The target is an Smr domain-containing protein from Candidatus Uhrbacteria, or possibly one domain of that protein.

Target sequence: MEEDTSVLLWAAEEGDVPILDLHGMRGVEARHVLESFLHHHYLQGERVVRIVHGRGDGILRQEVHHLLSHIHFVDQFQDATHPALVGAVTVALFYSSQSK

The binder, a nanobody, starts from this sequence: QVQLQESGGGLVMTGGSLRLSCAVSGRTFSTAAVAWFRQAPGKEREFVSGMGWRSGFTYSADSVKDRFTISRDKTKNTVYLQMNSLKPEDTAVYYCAARAGRYDGGTLTGDLDVYWGQGTQVTVSS

Backbone model:
């Protein structure tokens, strides 16, 4: 059965998934922490993660999206759609791992 | 634009089974996914298991994936949650929810909303 990313992304917003809170961090620090977080959870077999960057001026959000777009095991990412999270949270979906 | 009604909750002993039902009605063709959530007293609502409406793809939380199975009757707009090997920690109000297209003036807006049922109580006694 082919995966349906809508279910996985819904679980990322509303489920018990790994969360990284980056709000209040500077760009360079946030990038390193985010890279480590993504790599760790991908290797653990996680499919979805939630990244909190805050609403601010949007700079950290842009840095998060930029990094996610360049990481090869990230399949998709999007802003959270839930009204309480909009602008403050990004969710990411990893490609399915074939080995553990 | 969709309505959901849960049923099948009740009291069951540890190790027992229950099957919850979620009847989905209204403008169901715009539905993208249906999922079960649960909320225990004093805790935040948590995702349990979800299914793509057309694809049939399922995803379940790790805590239940070996015990709970989400399914759908293809001839009905009904989604089920089969709960086996129940434990006291599964005690909660279980909610059915749907992610479906929003209509404005009879036209899909491209946005998705979440629609909730009223919930059904599941109590697992030791």
């Amino acid at each position: 059965m082919e995966e349906d990313t809508s279910v996985l992304l819904w679980a990322a917003e509303e489920g018990d998934v790994p969360i990284l809170d980056l709000h209040g961090m500077r760009g360079v620090e946030a990038r390193h922490v985010l890279e480590s977080f993504l790599h760790h959870h991908y290797l653990q077999g996680e499919r979805v993660v939630r990244i909190v960057h805050g609403r601010g001026d949007g700079i950290l959000r842009q840095e998060v999206h930029h990094l996610l777009s360049h990481i090869h095991f990230v399949d998709q990412f999007q802003d959270a759609t839930h009204p309480a999270l909009v602008g403050a949270v990004t969710v990411a979906l990893f490609y399915s791992s074939q080995s553990k | 634009q969709v309505q959901l009604q849960e049923s099948g909750g009740g009291l069951v002993m540890t190790g027992g089974s229950l099957r919850l039902s979620c009847a989905v009605s209204g403008r169901t063709f715009s539905t993208a996914a249906v999922a079960w959530f649960r909320q225990a007293p004093g805790k935040e609502r948590e995702f349990v298991s979800g299914m793509g409406w057309r694809s049939g793809f399922t995803y379940s939380a790790d805590s239940v994936k070996d015990r709970f199975t989400i399914s759908r009757d293809k001839t009905k707009n009904t989604v089920y949650l089969q709960m086996n090997s129940l434990k006291p920690e599964d005690t909660a109000v279980y909610y059915c929810a749907a992610r479906a297209g929003r209509y404005d003036g009879g036209t899909l807006t491209g946005d998705l909303d979440v629609y909730w049922g009223q919930g059904t109580q599941v109590t697992v006694s030791s």

The site is mainly a helical stretch near the target's N-terminus, running from E3 to E14, with nearby loop residues. Both chains are numbered sequentially, without an antibody numbering scheme. All structures and binding outcomes here are computed, not measured. Each candidate is made from, and compared with, the best design so far, called the template. Edits always name binder residues.

What is the predicted net effect on binding of A98V/V114L? A net loss. Both edits enlarge hydrophobic side chains in CDR3. Neither the starting design nor this candidate can be placed reliably on the target, so there are no contacts to explain the result.

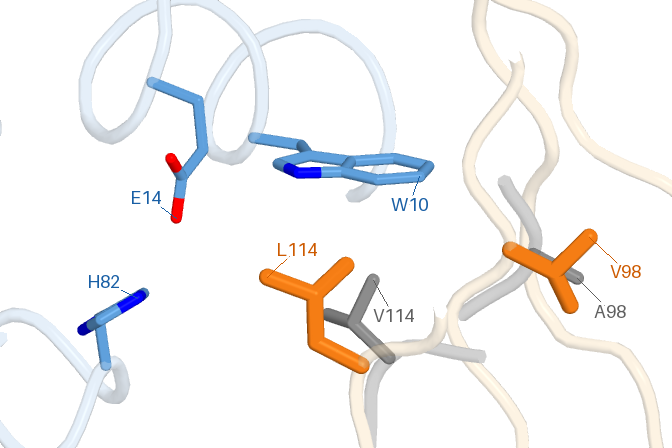
A98V and V114L near target W10, E14 and H82, with old side chains gray, new ones orange and target residues blue. Dashes in these pictures mark polar contacts in a single prediction; the text follows the consensus of the predictions, so the two can differ.

Is F57P/Y59K expected to improve or spoil binding? To spoil it. Two CDR2 aromatics give way to a backbone-constraining proline and a flexible, positive lysine. The binder's position remains uncertain, leaving the cause open.

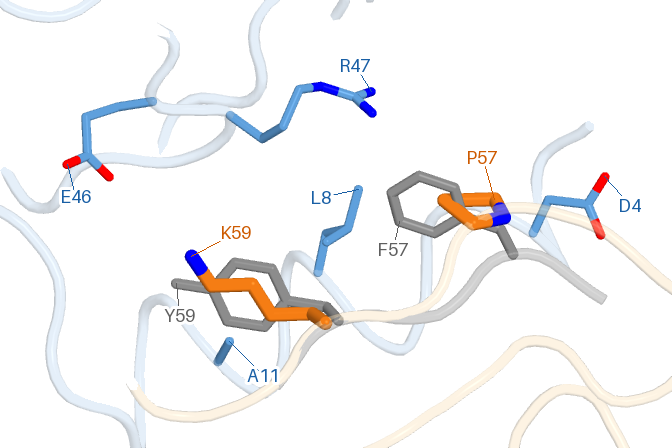
F57P and Y59K near target D4, L8, A11 and R47, with the old binder overlaid on the new pose.

Tighter or looser predicted binding after F57E/V114I? Looser. CDR2 trades a ring for a negative charge, while CDR3 gains a little bulk. Again, no dependable contacts emerge.

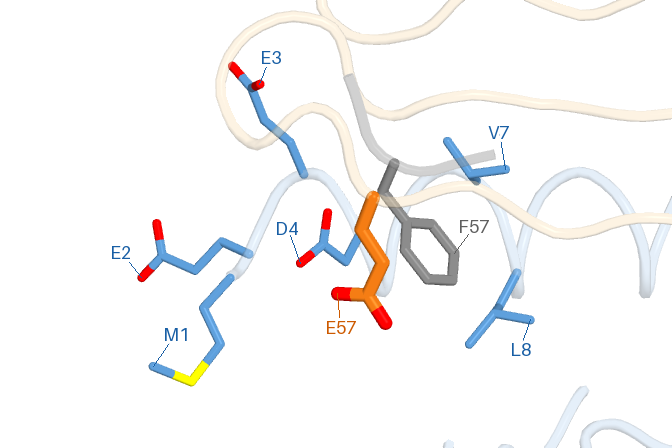
F57E near target E3, D4, V7 and L8.

Does A35Y/F57K outperform the template in predicted binding? No, it underperforms. CDR1 gains a large ring and position 57 turns positive, with the pose still unresolved. Proline, glutamate and lysine have all lost at 57, though each had a companion edit.

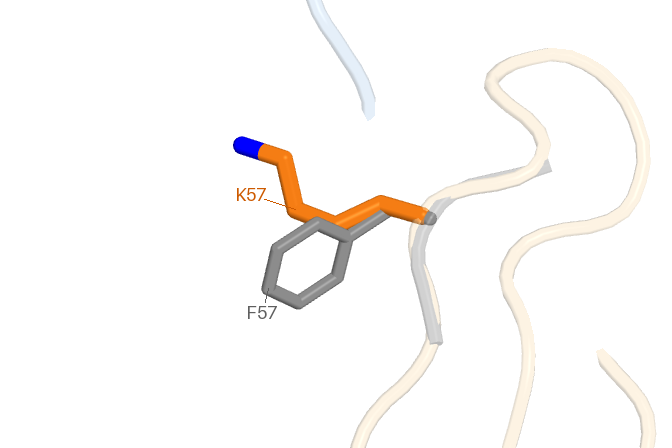
F57K, with the old binder overlaid on the new pose and no target residue close enough to draw.

What net change in binding is computed for A35S/G52L? A net loss. A hydroxyl enters CDR1 and a bulky leucine replaces a flexible CDR2 glycine. Without a credible pose, neither can be blamed.

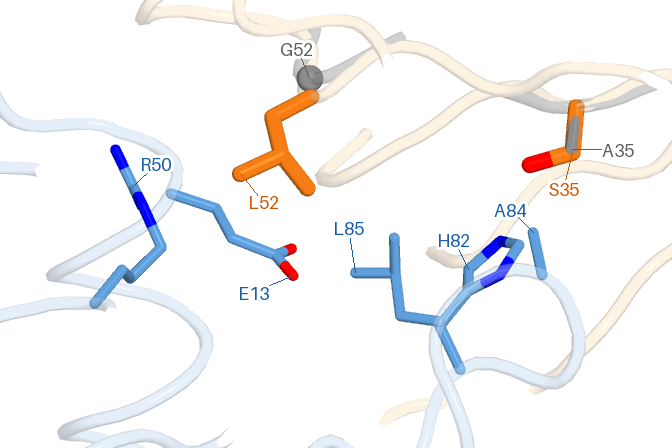
G52L and A35S near target E13, H82 and L85, with the old binder overlaid on the new pose.

Should we expect G50D/A98V to help or harm binding? To harm it. The candidate adds an acid to CDR2 and a branched side chain to CDR3, and it too finds no convincing place on the target.

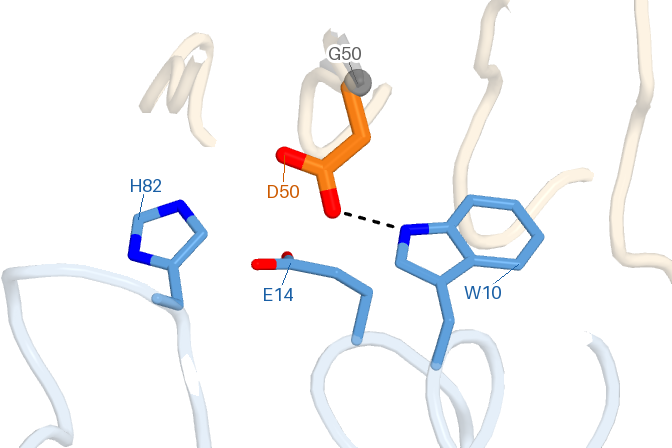
G50D near target W10, E14 and H82, with the old binder overlaid on the new pose.

Is modelled binding tighter or looser with A98F/R99V? Looser. This stretch of CDR3 becomes more hydrophobic and gives up a positive charge. The pose stays too doubtful to interpret, and the starting design remains the template.

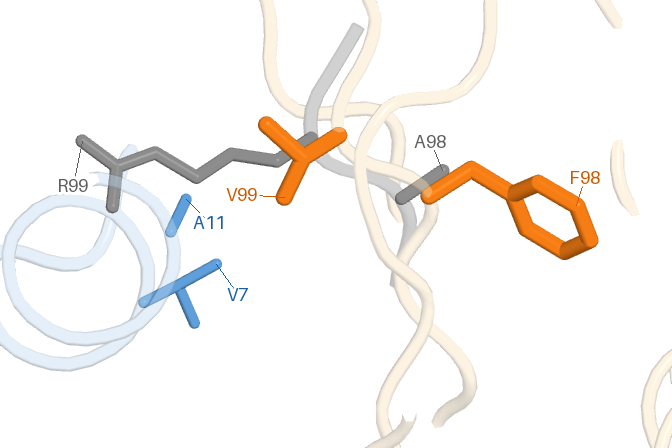
R99V and A98F near target V7 and A11.

Is A33S/L108S predicted to outperform the template? Yes, by a wide margin, and it becomes the template. A credible pose now appears. In CDR1, the binder's S33 packs against target S6 and hydrogen bonds to S6 and W10, bonds that alanine's methyl group cannot make. S108, in CDR3, makes no lasting contact.

A small hydroxyl plausibly suits this spot, between a serine and a tryptophan's ring NH. Still, the edits arrive together, and removing the leucine could help indirectly.

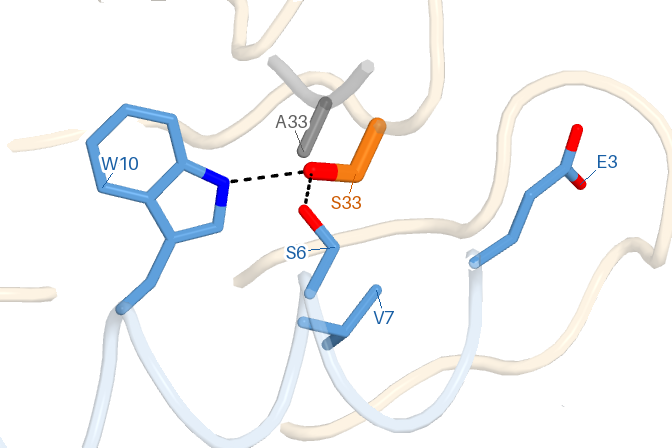
A33S near target E3, S6, V7 and W10.

What does G50E/R99L do to predicted binding overall? It brings a large net loss. In the template, the binder's G50 only grazes target V7, while its R99 lies against target W10 and forms a salt bridge with E13. The candidate has no reliable pose. Leucine cannot keep the salt bridge, and glutamate may be unwelcome beside the hydrophobic V7.

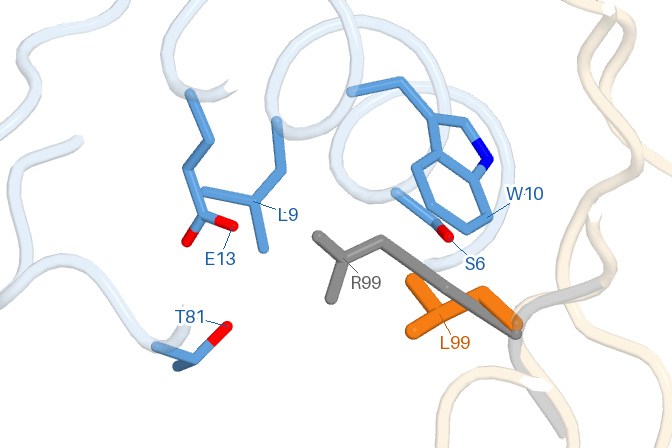
R99L near target S6, W10 and E13, overlaid on the template's pose.

Does S33A/R99Y improve or spoil binding in the prediction? It spoils it badly, and the pose becomes uncertain. Alanine removes the hydroxyl that bonded to target S6 and W10, and tyrosine lacks the charge that paired with target E13. With both changed at once, this reversal does not establish how much S33 contributes alone.

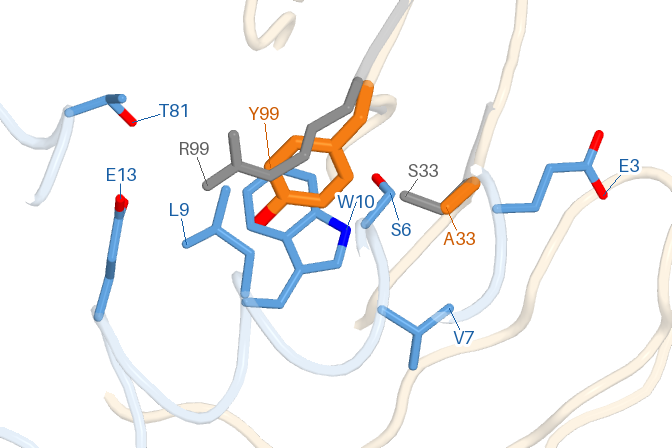
R99Y and S33A near target S6, W10 and E13, overlaid on the template's pose.

Tighter or looser binding expected from W53I/L112F? Looser. In CDR2, the binder's W53 makes a backbone hydrogen bond to target E3, whereas I53 merely brushes that residue. Position 112, in CDR3, has no consistent contact before or after. Isoleucine has the same backbone atoms as tryptophan, so the lost bond suggests a shift in the loop.

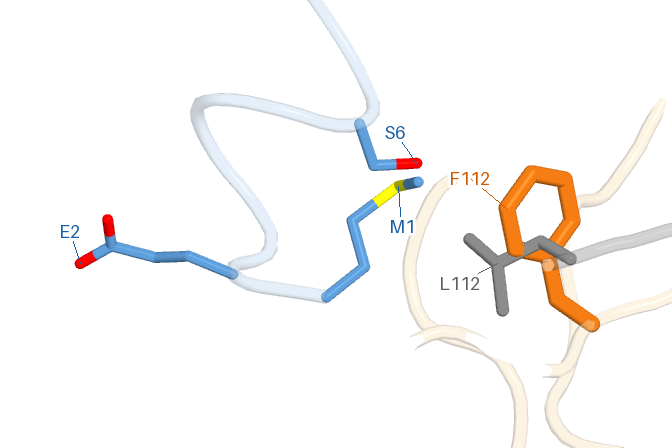
L112F near target M1, E2 and S6.

Does A35W/R99S beat the template in computed binding? No, it falls far short, with no trustworthy pose. The binder's A35 and R99 both rest against target W10 in the template. Tryptophan may overfill the space that alanine occupies, while serine has neither arginine's reach nor its charge for target E13.

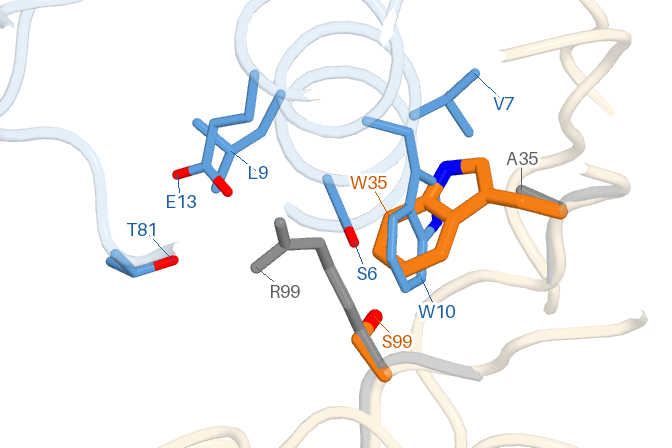
R99S and A35W near target S6, W10 and E13, overlaid on the template's pose.

What is the expected net effect of R54H/S108R on binding? A large net loss. In CDR2, H54 keeps arginine's packing and backbone hydrogen bond with target E3 but loses the salt bridge. Position 108 stays out of steady contact. Swapping a positive side chain for a shorter, mostly neutral one beside a glutamate is a plausible cause, although R108 could act indirectly.

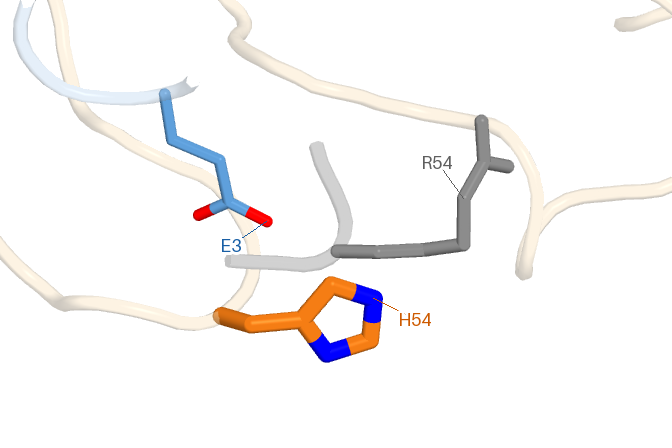
R54H beside target E3.

Is F57Y/A98G predicted to improve or spoil binding? To spoil it severely. The binder's F57 packs against target D4, V7 and L8, and its A98 lightly touches W10. After the edits, the pose is no longer dependable. Tyrosine's hydroxyl may fit this largely hydrophobic patch poorly, or glycine may loosen the base of CDR3.

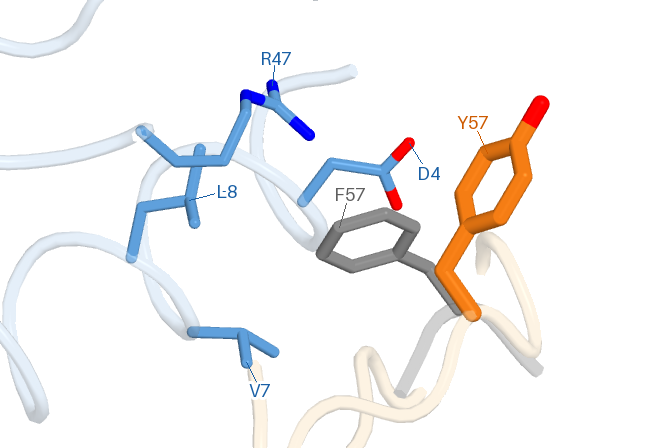
F57Y near target D4, V7, L8 and R47, overlaid on the template's pose.

Tighter or looser predicted binding after A32R/V114Q? Tighter, and this candidate becomes the template. In CDR1, A32 only skims target E3 and S6, while the longer R32 packs against E3. Q114 lies against target W10, as valine did. A positive side chain plausibly suits the target's acidic N-terminus, though R32 shows no salt bridge and neither edit is tested alone.

Elsewhere, the binder's S55 gains a hydrogen bond to target E3. Binder S33 loses its packing with target S6 and its bond to W10, and the framework residue F47 loses contact with target G15.

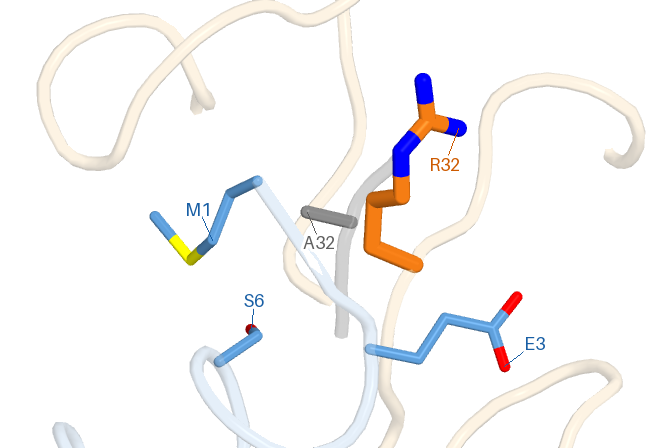
A32R near target M1, E3 and S6.

Is Y59F/A98F expected to bind better than the template? No, it underperforms. F59 packs against target L8, A11 and R47 just as tyrosine did, and position 98 still only grazes W10. The binder's Q114 gains a hydrogen bond to W10, while its L112 loses the contact it has in this template with target M1. These small shifts do not clearly explain the loss.

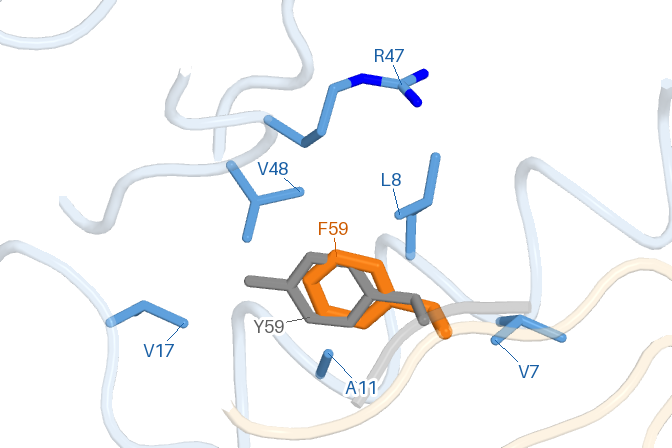
Y59F near target L8, A11 and R47.

What net effect on binding is modelled for S55G/Y59I? A large net loss. The binder's S55 hydrogen bonds to target E3 and D4, whereas G55 holds no steady contact. I59 keeps target L8 and A11 but exchanges R47 for V7.

Binder W53 also loses its backbone bond to E3, and L112 leaves M1. Binder S33 and F57 pick up packing on target V7 and R47 respectively, and binder D62 trades one like-charged target neighbour, E46, for another, D16. A weakened CDR2 hold on the acidic end of the helix is a likely contributor, though the shorter side chain at 59 may share the blame.

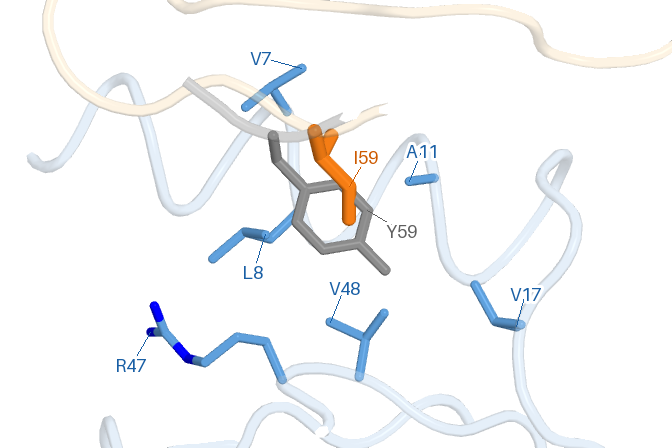
Y59I near target V7, L8, A11 and R47.

Should M51N/L112H improve or spoil predicted binding? It improves it, and both edits are kept. Their own contacts hardly change: N51, in CDR2, grazes target V7 as methionine did, and H112 packs against target M1 as leucine did. The gains appear in CDR1, where R32 hydrogen bonds to the backbone of M1 and S33 packs against S6 and V7. The more polar pair may let the loops settle differently, but their separate effects are unknown.

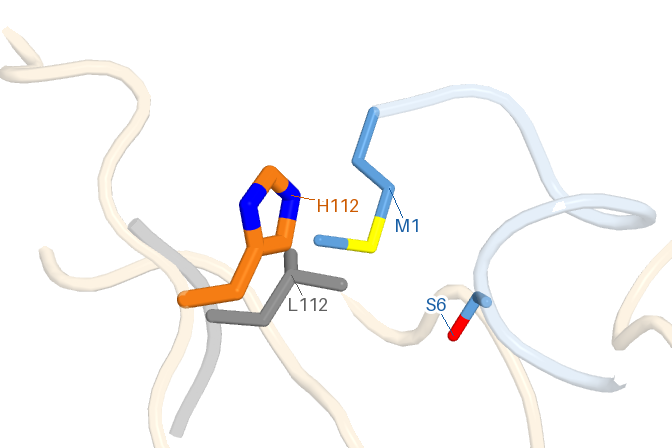
L112H near target M1 and S6.

The best design overall carries A32R/A33S/M51N/L108S/L112H/V114Q. It is predicted to bind far better than the starting design, with moderate confidence in the interface.

Final sequence: QVQLQESGGGLVMTGGSLRLSCAVSGRTFSTRSVAWFRQAPGKEREFVSGNGWRSGFTYSADSVKDRFTISRDKTKNTVYLQMNSLKPEDTAVYYCAARAGRYDGGTSTGDHDQYWGQGTQVTVSS

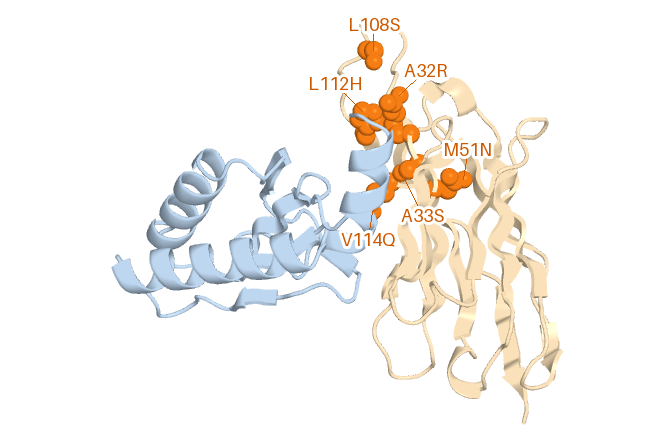
The final complex, with the target pale blue, the binder pale orange and side chains that differ from the start shown as orange spheres.

The predictions favor a binder that surrounds target W10 with a mix of small and large side chains: A35, A97, R99, Q114 and the framework aromatics F37 and F47. They favor a small hydroxyl at 33, which in the final model bonds to both target S6 and W10. R99 there bonds to S6 and touches M1 rather than pairing with E13, so its value may lie in reach and hydrogen bonding as well as charge.

At the acidic start of the helix, the predictions favor positive and hydrogen-bonding groups. Binder R54 forms a salt bridge with target E3, S55 bonds to E3 and D4, and the backbone of 53 to 55 also holds E3, while R32 and H112 meet M1. Further along, aromatic F57 and Y59 cover the hydrophobic V7, L8 and A11, and framework R45 pairs with target E14.

The predictions disfavor replacing R99, R54 or S55, adding bulk at 35 or an acid at 50, and altering W53, F57, Y59 or A98, even conservatively. Every edit was tried with a partner, so these are leads about each position rather than isolated effects.